# Varying a minibinder against a phosphohistidine phosphatase

A loop phenylalanine, flanked by a proline and two aspartates, marks the binding site on this phosphohistidine phosphatase from Sphingobacteriaceae. Each round mutated a 64-residue minibinder and compared the variant with the reference, the best design so far. All structures and outcomes are predictions, with no measured affinities behind them.

Target: MAKQLVLVRHGKSDWAASGTADFDRPLNHRGNKNAPEMAERMSKRELIPELLVSSPAKRALTTAKHFAETWNIPKESILKEPSIYEANTNALLAVVNKLDPQYDRVALFGHNPGLTDFLNYLADAHIYNLPTASVVYIDFPFDDWSLVSHHTGSLWLFDYPKNTDPV

Starting binder: MSDEEARRAIREFLRLLREDVRANPGSRRYSPSVVRAFRELNAALDRAQRKLLKRLVAEVSRQR

Structure prediction before any mutation:
């Protein structure tokens, strides 16, 4: 079976009160609105992933929980992967290379610049920036996540909130 | 790598890949030596040659 990797940048976050660690920064109201809207767009296209893997940082995990709820996926099934937080390409690649081959469509919820860099590394996409709550689908023509590497993927879908918002 | 060298290297890799599939029926994960060979070959190819490799590996994956 071919593999499809979904990259999701967390929704827009709030500036936390003084003393709040970056790890604990929450989504703002727009982030909490955009996340389920983007998940609904993917559901309408029948593009629901089989497994959700998230940075444990509050803004990424909250985004993943919004997607899970909209997709009727149990929130407790979200795999928390600490190495995604502030990850570079090598760290993200290691997560992907170890994914269980039984899953053919897997979503990673993470952060920039790591996700933007990773997309360009995988698919030779010339994307300057992934906006918050962006959803990207990358196709790999092989049945083993361990073969995912430099330029082995193809950008299949790139969507984000402002792409369709009237305002 | 020259196109002739690349075609020869890709052909040899595909032989190893098919042997791994035959030796491990039902497996959805290639052996570590095949994965290592893939990564080394992919890194040595240019953009057009990588597209060829990717297409041919896809054909093997569909036949599993």
């Amino acid at each position: 079976m071919a593999k499809q990797l979904v990259l999701v940048r967390h929704g827009k976050s709030d500036w936390a009160a003084s003393g709040t660690a970056d790890f604990d920064r929450p989504l703002n109201h727009r982030g909490n609105k955009n996340a389920p809207e983007m998940a609904e767009r993917m559901s309408k296209r029948e593009l629901i992933p089989e497994l959700l893997v998230s940075s444990p940082a509050k803004r990424a995990l909250t985004t993943a929980k919004h997607f899970a709820e909209t997709w009727n996926i149990p929130k407790e099934s979200i795999l928390k992967e600490p190495s995604i937080y502030e990850a570079n390409t090598n760290a993200l690649l290691a997560v992907v290379n170890k994914l269980d081959p039984q899953y053919d469509r897997v979503a990673l919820f993470g952060h920039n610049p790591g996700l933007t860099d990773f997309l360009n590394y995988l698919a030779d996409a010339h994307i300057y920036n992934l906006p918050t709550a962006s959803v990207v689908y990358i196709d790999f023509p092989f049945d083993d996540w361990s073969l995912v590497s430099h330029h082995t993927g193809s950008l299949w879908l790139f969507d984000y909130p402002k792409n369709t918002d009237p305002v | 790598m020259s196109d002739e060298e690349a075609r020869r290297a890709i052909r040899e890799f595909l032989r190893l890949l098919r042997e791994d599939v035959r030796a491990n029926p039902g497996s959805r994960r290639y052996s570590p030596s095949v994965v290592r060979a893939f990564r080394e070959l992919n890194a040595a190819l240019d953009r057009a040659q990588r597209k060829l490799l990717k297409r041919l590996v896809a054909e093997v994956s569909r036949q599993r």

## Round 1: F38Y

F38Y was evaluated and gave a looser predicted binder than the reference. In binder helix 2, F38 had rested against target F142, L147 and T152. The variant could not be placed reliably, perhaps because this largely nonpolar patch accommodates a hydroxyl poorly.

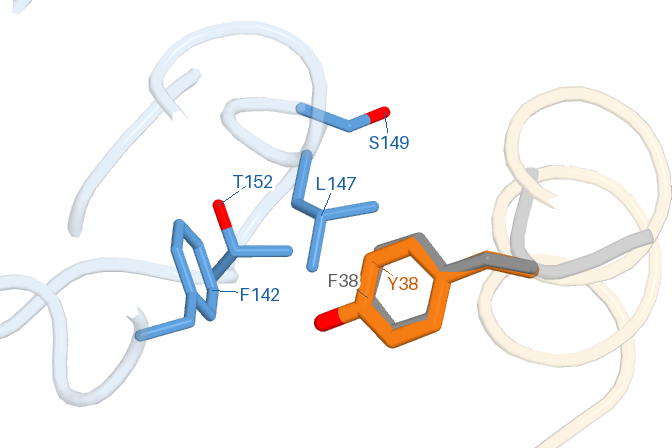
F38Y beside target F142, L147 and T152, with the old side chain gray, the new one orange and target residues blue. Only one of the repeated predictions is pictured each time, with dashes for its possible hydrogen bonds; some don't hold up in repeat predictions, and the text doesn't count them.

## Round 2: R64N

R64N, at the binder's C-terminus, had an essentially neutral influence on predicted binding and was not kept. Arginine had formed a salt bridge with target D143, which asparagine only grazed, suggesting that this ion pair contributed little.

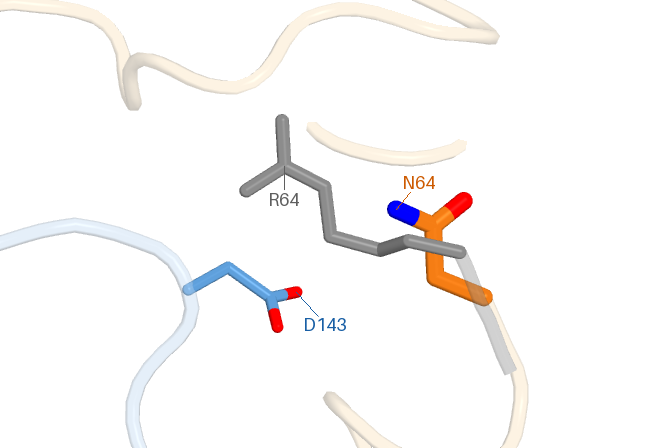
R64N beside target D143.

## Round 3: R28K, F38Y, R50I

When R28K, F38Y and R50I were introduced, predicted binding declined sharply, leaving no dependable pose. Binder R28 had paired with target D104, and binder R50 had hydrogen-bonded to target H151. F38Y had hurt less alone, so the arginine replacements probably added to the cost.

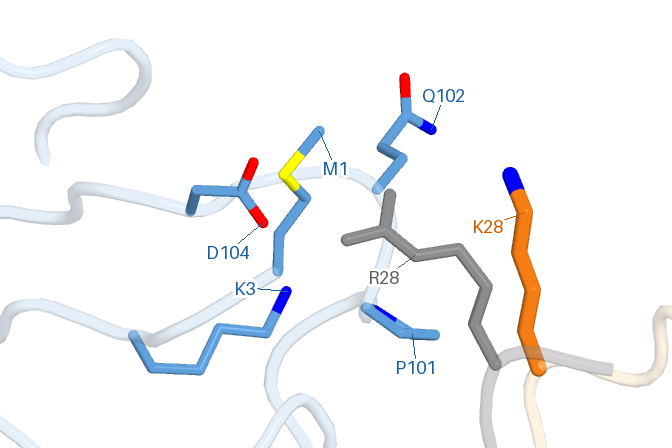
R28K, overlaid on the reference pose, near target K3, P101 and D104.

## Round 4: S61M

The S61M variant was a keeper, predicted to bind far better, and became the reference. In helix 3, serine had only skimmed target P141, F142 and D143; methionine packed against D143, its longer side chain plausibly filling a gap. Binder Y30 also gained a hydrogen bond to that aspartate's backbone, and binder R50 settled against target H150.

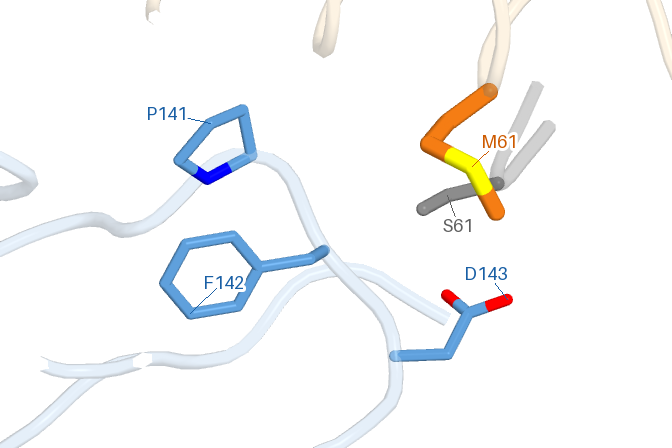
S61M beside target P141, F142 and D143.

## Round 5: F38S, R50I, R64P

Together, F38S, R50I and R64P were expected to weaken the complex greatly, and no reliable pose emerged. They removed the ring against target L147, a hydrogen-bond partner for target H151 and the charge facing target D143. Lost aromatic packing is a plausible cause, though it was not isolated.

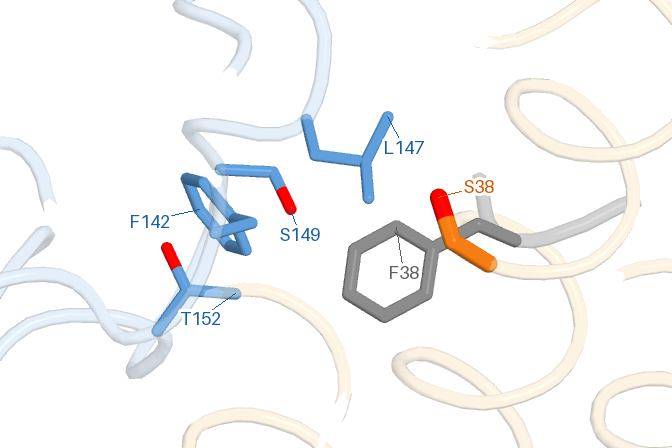
F38S, overlaid on the reference pose, near target F142, L147 and T152.

## Round 6: V57Y

Evaluating V57Y gave a looser predicted binder. Valine in helix 3 had touched target F142, and tyrosine reached target P141 too. However, binder R50 lost its contacts with target H151, and binder Y30 its hydrogen bond to target D143. The bulky ring may have nudged the binder out of position.

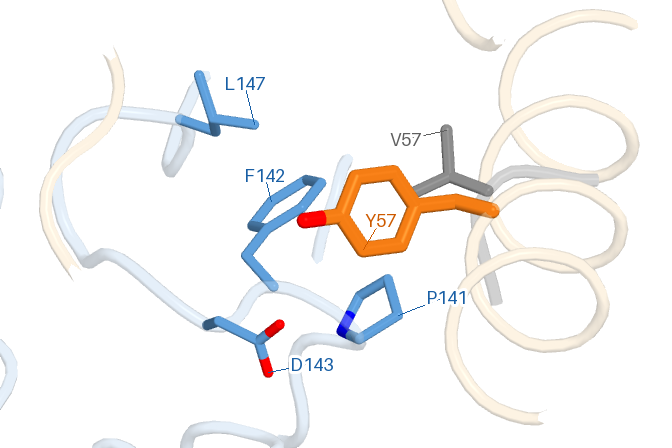
V57Y beside target P141 and F142.

## Round 7: L17A, A48S, K54L

L17A, A48S and K54L together favored predicted binding and were carried forward. Binder positions 17 and 48 made no lasting target contact. In helix 3, leucine gave up lysine's hydrogen bonds to target G153 and S154, but kept target P141 and T152 and added F142. Better nonpolar packing may explain the gain, although K54L was not tested alone.

Elsewhere, binder M61 reached target F142 and binder R29 hydrogen-bonded to the target's L99 backbone, while binder Y30 and R50 lost some contacts.

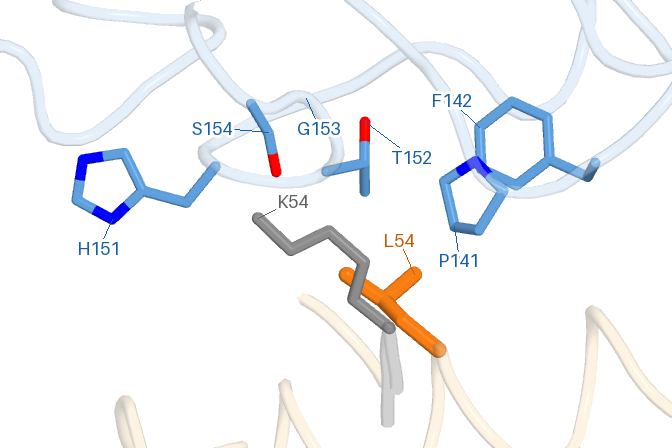
K54L beside target P141, F142, T152 and S154.

## Round 8: R39Y, N42T, R47N

When R39Y, N42T and R47N entered the reference, predicted binding fell steeply. In helix 2, tyrosine preserved arginine's hydrogen bonds to target N97 and S146 and added packing. Threonine, however, lost the hydrogen bond to the target's H150 backbone, and binder N47 lost the salt bridge to target D124. Those polar losses may have outweighed the packing.

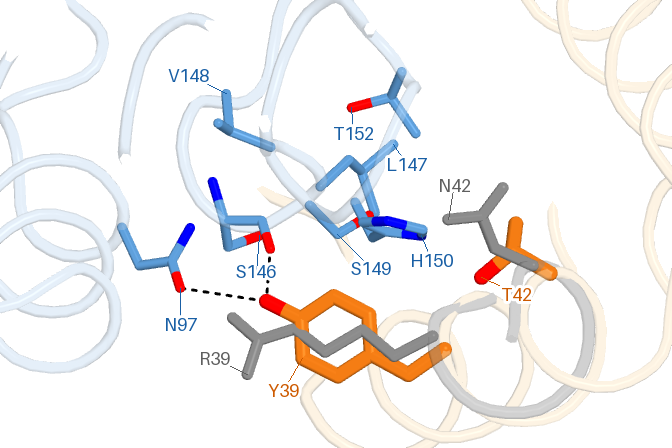
R39Y and N42T near target N97, S146, S149 and H150.

## Round 9: V35Y, R50L, V57M

The V35Y, R50L and V57M variant was dropped, with far worse predicted binding. In helix 2, Y35 hydrogen-bonded to the target's S146 backbone, while binder R39 lost its bonds there and to target N97, possibly through crowding. Binder L50 still met target H151, but binder M57 only brushed target F142.

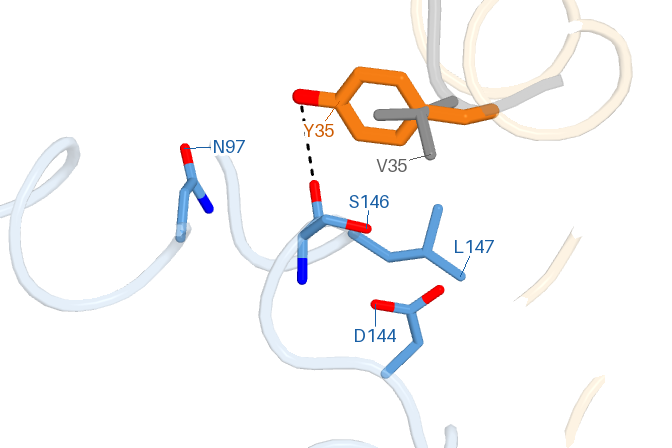
V35Y near target N97, S146 and L147.

## Round 10: R28Y, R29W, M61F

R28Y, R29W and M61F were expected to weaken the complex severely, and the pose was uncertain. The binder's loop arginines had made polar contacts with target L99, P101 and D104, which aromatic rings may have failed to replace. The swap at binder position 61, facing target F142, could not be judged separately here.

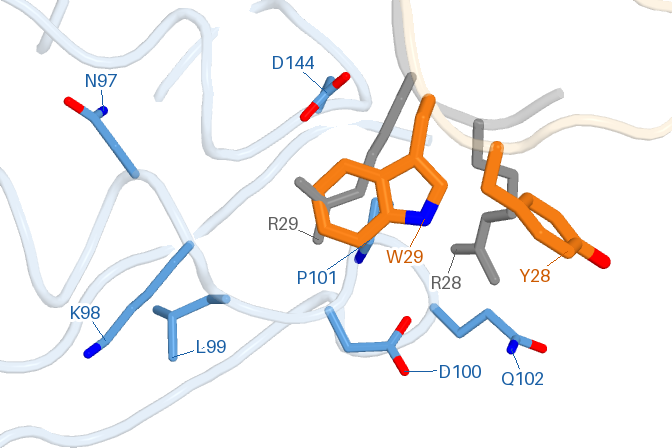
R28Y and R29W near target L99, P101 and D144.

## Round 11: R50T, L54Q, M61R

R50T, L54Q and M61R were evaluated together, yielding a looser predicted binder. Threonine lost touch with target H151, whose backbone now hydrogen-bonded to the glutamine. Binder R61 formed a salt bridge with target D143 as binder R64 lost its own, and methionine's packing against target A2 and F142 disappeared. New hydrogen bonds, including some from binder R29 and K51, apparently did not compensate.

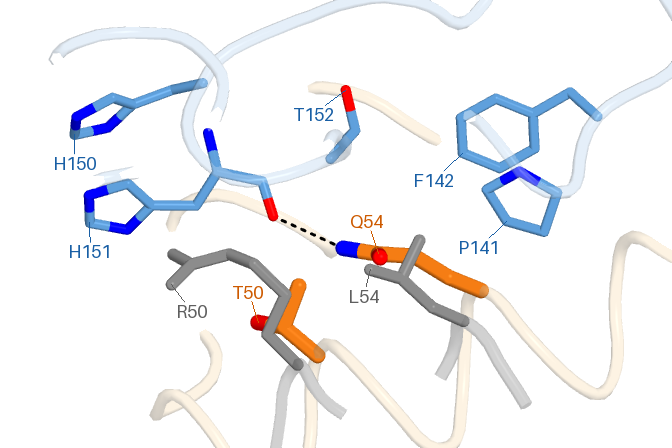
L54Q and R50T near target F142, H151 and T152.

## Round 12: M61F

M61F, within the binding region, had a roughly neutral influence on predicted binding, so methionine stayed. Phenylalanine retained target A2, F142 and D143 and also reached target M1. Either large nonpolar residue seemed adequate, which points to the loop mutations as the problem in round 10.

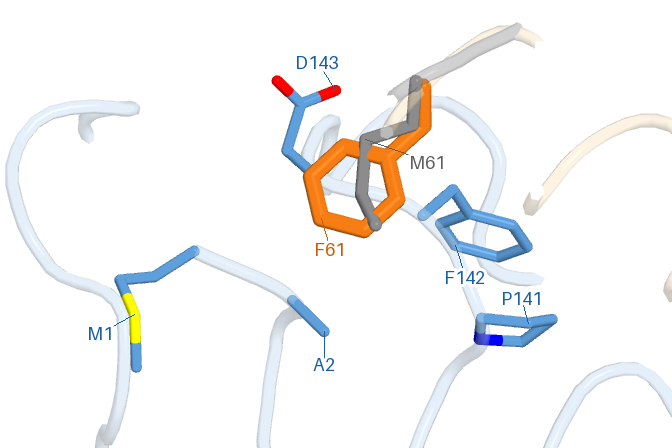
M61F beside target M1, A2, F142 and D143.

## Round 13: R28K, Y30R, F38S

With R28K, Y30R and F38S introduced, predicted binding declined greatly, and no trustworthy pose remained. Binder Y30 had lain against target D144 and L147, and binder F38 against target L147 and T152. Removing both rings probably uncovered that leucine, while lysine may have paired less well with target D104.

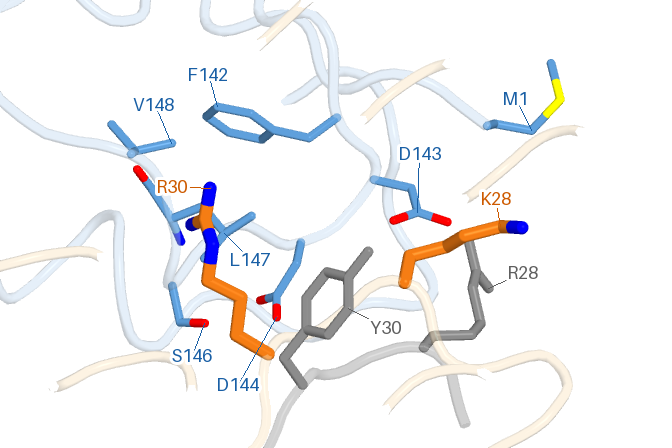
R28K and Y30R, overlaid on the reference pose, with target M1, D144 and L147.

## Round 14: R28Q

The R28Q variant was discarded, predicted to bind far worse. Glutamine still leaned on target P101 but lost the hydrogen bond to its backbone and the salt bridge with target D104. This single mutation suggests that arginine's charge and reach mattered, despite the positive target K3 nearby.

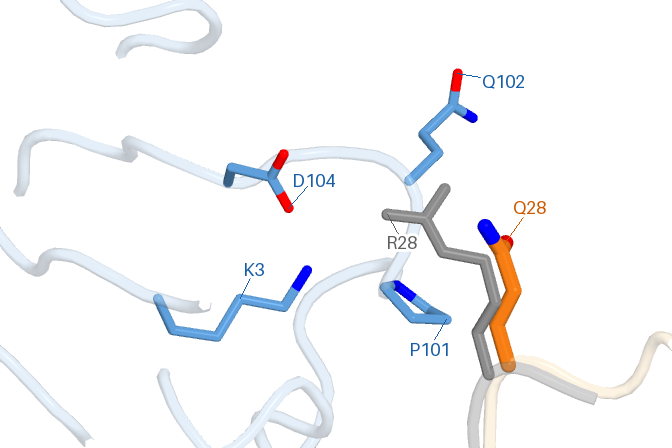
R28Q near target K3, P101 and D104.

## Round 15: R28W, R50S, R64T

R28W, R50S and R64T were expected to leave the complex much weaker, with no settled pose. The arginines had engaged target D104, H151 and D143, respectively. Rounds 2 and 14 make binder position 28 a likelier culprit than position 64.

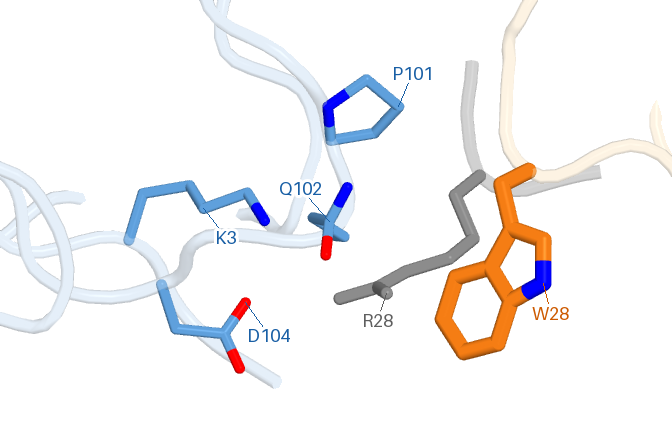
R28W, overlaid on the reference pose, near target P101 and D104.

## Round 16: V57P

V57P, evaluated alone, produced a far looser predicted binder that could not be positioned reliably. Valine had packed against target F142. Proline lacks the backbone NH that helical hydrogen bonding needs, so it probably distorted binder helix 3.

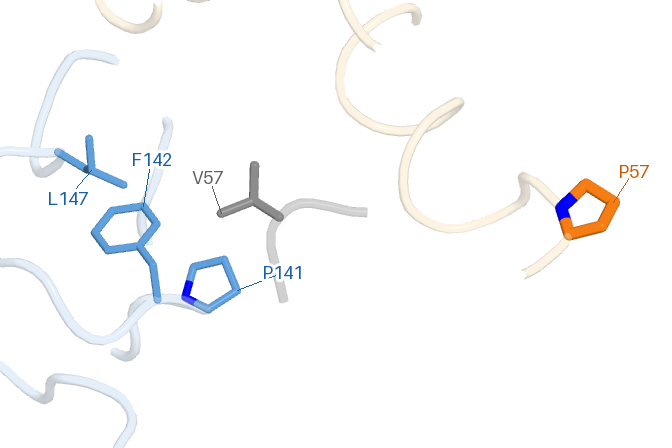
V57P, overlaid on the reference pose, near target P141, F142 and L147.

## Round 17: R29V, Y30R, V35A

R29V, Y30R and V35A, all in the binding region, strongly disfavored predicted binding and left the pose unresolved. Binder R29 had contacted target L99 and P101, while binder Y30 and V35 had both covered target L147. As in round 13, stripping that leucine's partners may have contributed.

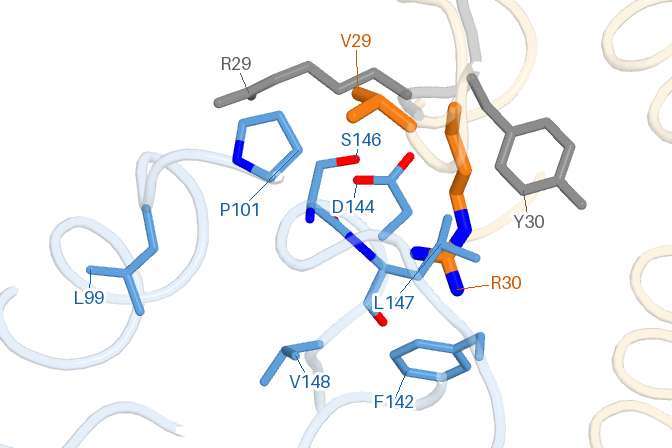
R29V and Y30R, overlaid on the reference pose, near target P101, D144 and L147.

## Round 18: R11E, L14V, V57I

When R11E, L14V and V57I were introduced, predicted binding improved, and all three joined the reference. Isoleucine kept valine's contact with target F142, perhaps fitting more snugly with its extra carbon. Binder M61 and R64 gained packing against target P141 and D143, respectively, while binder R28 lost its hydrogen bond to target P101. The two helix 1 positions had no lasting target contact, but may have helped indirectly.

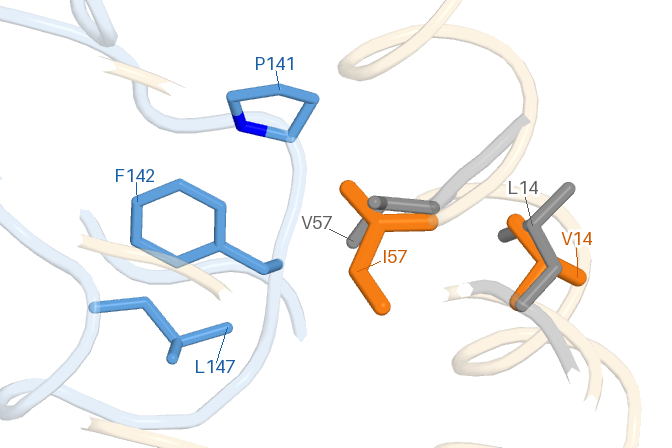
V57I and L14V, shown with target P141, F142 and L147.

## Round 19: F38Y, L54A, M61S

The F38Y, L54A and M61S variant was dropped, predicted to bind far worse. Tyrosine kept phenylalanine's partners, but alanine lost target T152, and serine retained only target D143. Despite new hydrogen bonds from binder S61 and R50, thinner packing probably compounded the F38Y penalty seen in round 1.

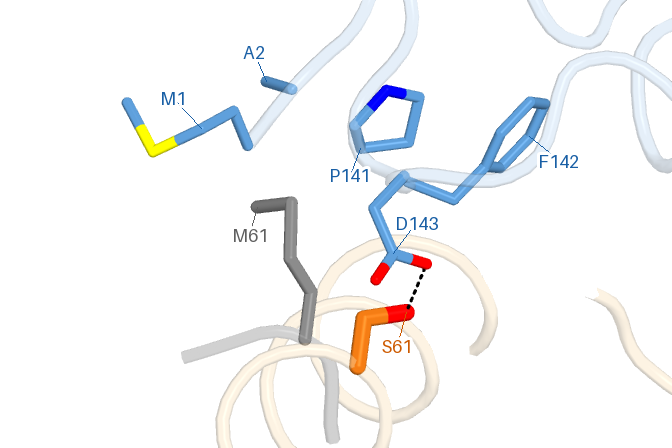
M61S near target A2, P141, F142 and D143.

## The resulting design and the target's preferences

The best design came from round 18 and was predicted to bind far better than the start, with a confidently modelled interface. It carried R11E, L14V, L17A, A48S, K54L, V57I and S61M.

Final binder: MSDEEARRAIEEFVRLAREDVRANPGSRRYSPSVVRAFRELNAALDRSQRKLLLRLIAEVMRQR

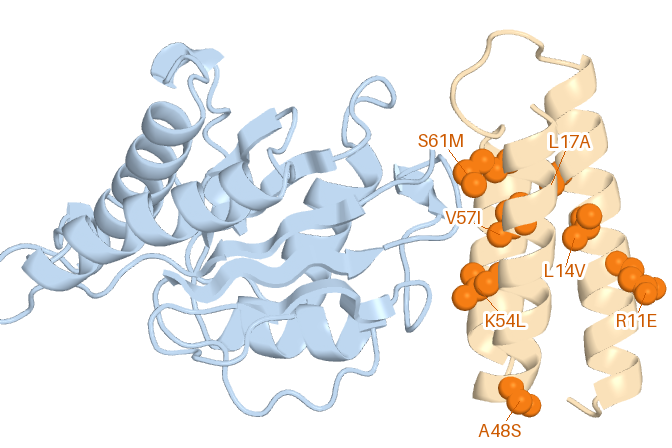
The final complex, with the target pale blue, the binder pale orange and side chains differing from the start as orange spheres.

The predictions favor a nonpolar face on binder helix 3 against target P141, F142 and D143: leucine at 54, isoleucine at 57, and methionine or phenylalanine at 61. They also favor keeping binder Y30, V35 and F38 around target L147.

Around this core, they favor arginine at binder position 28, although the final model showed only its packing against target P101. Binder R39, N42 and R47 supply polar links whose value was tested only jointly, while position 64 tolerated asparagine.

The modelled results argue against tyrosine at binder position 38, tyrosine or proline at 57, and trading the packing at 54 and 61 for small or polar side chains, even when new hydrogen bonds appear.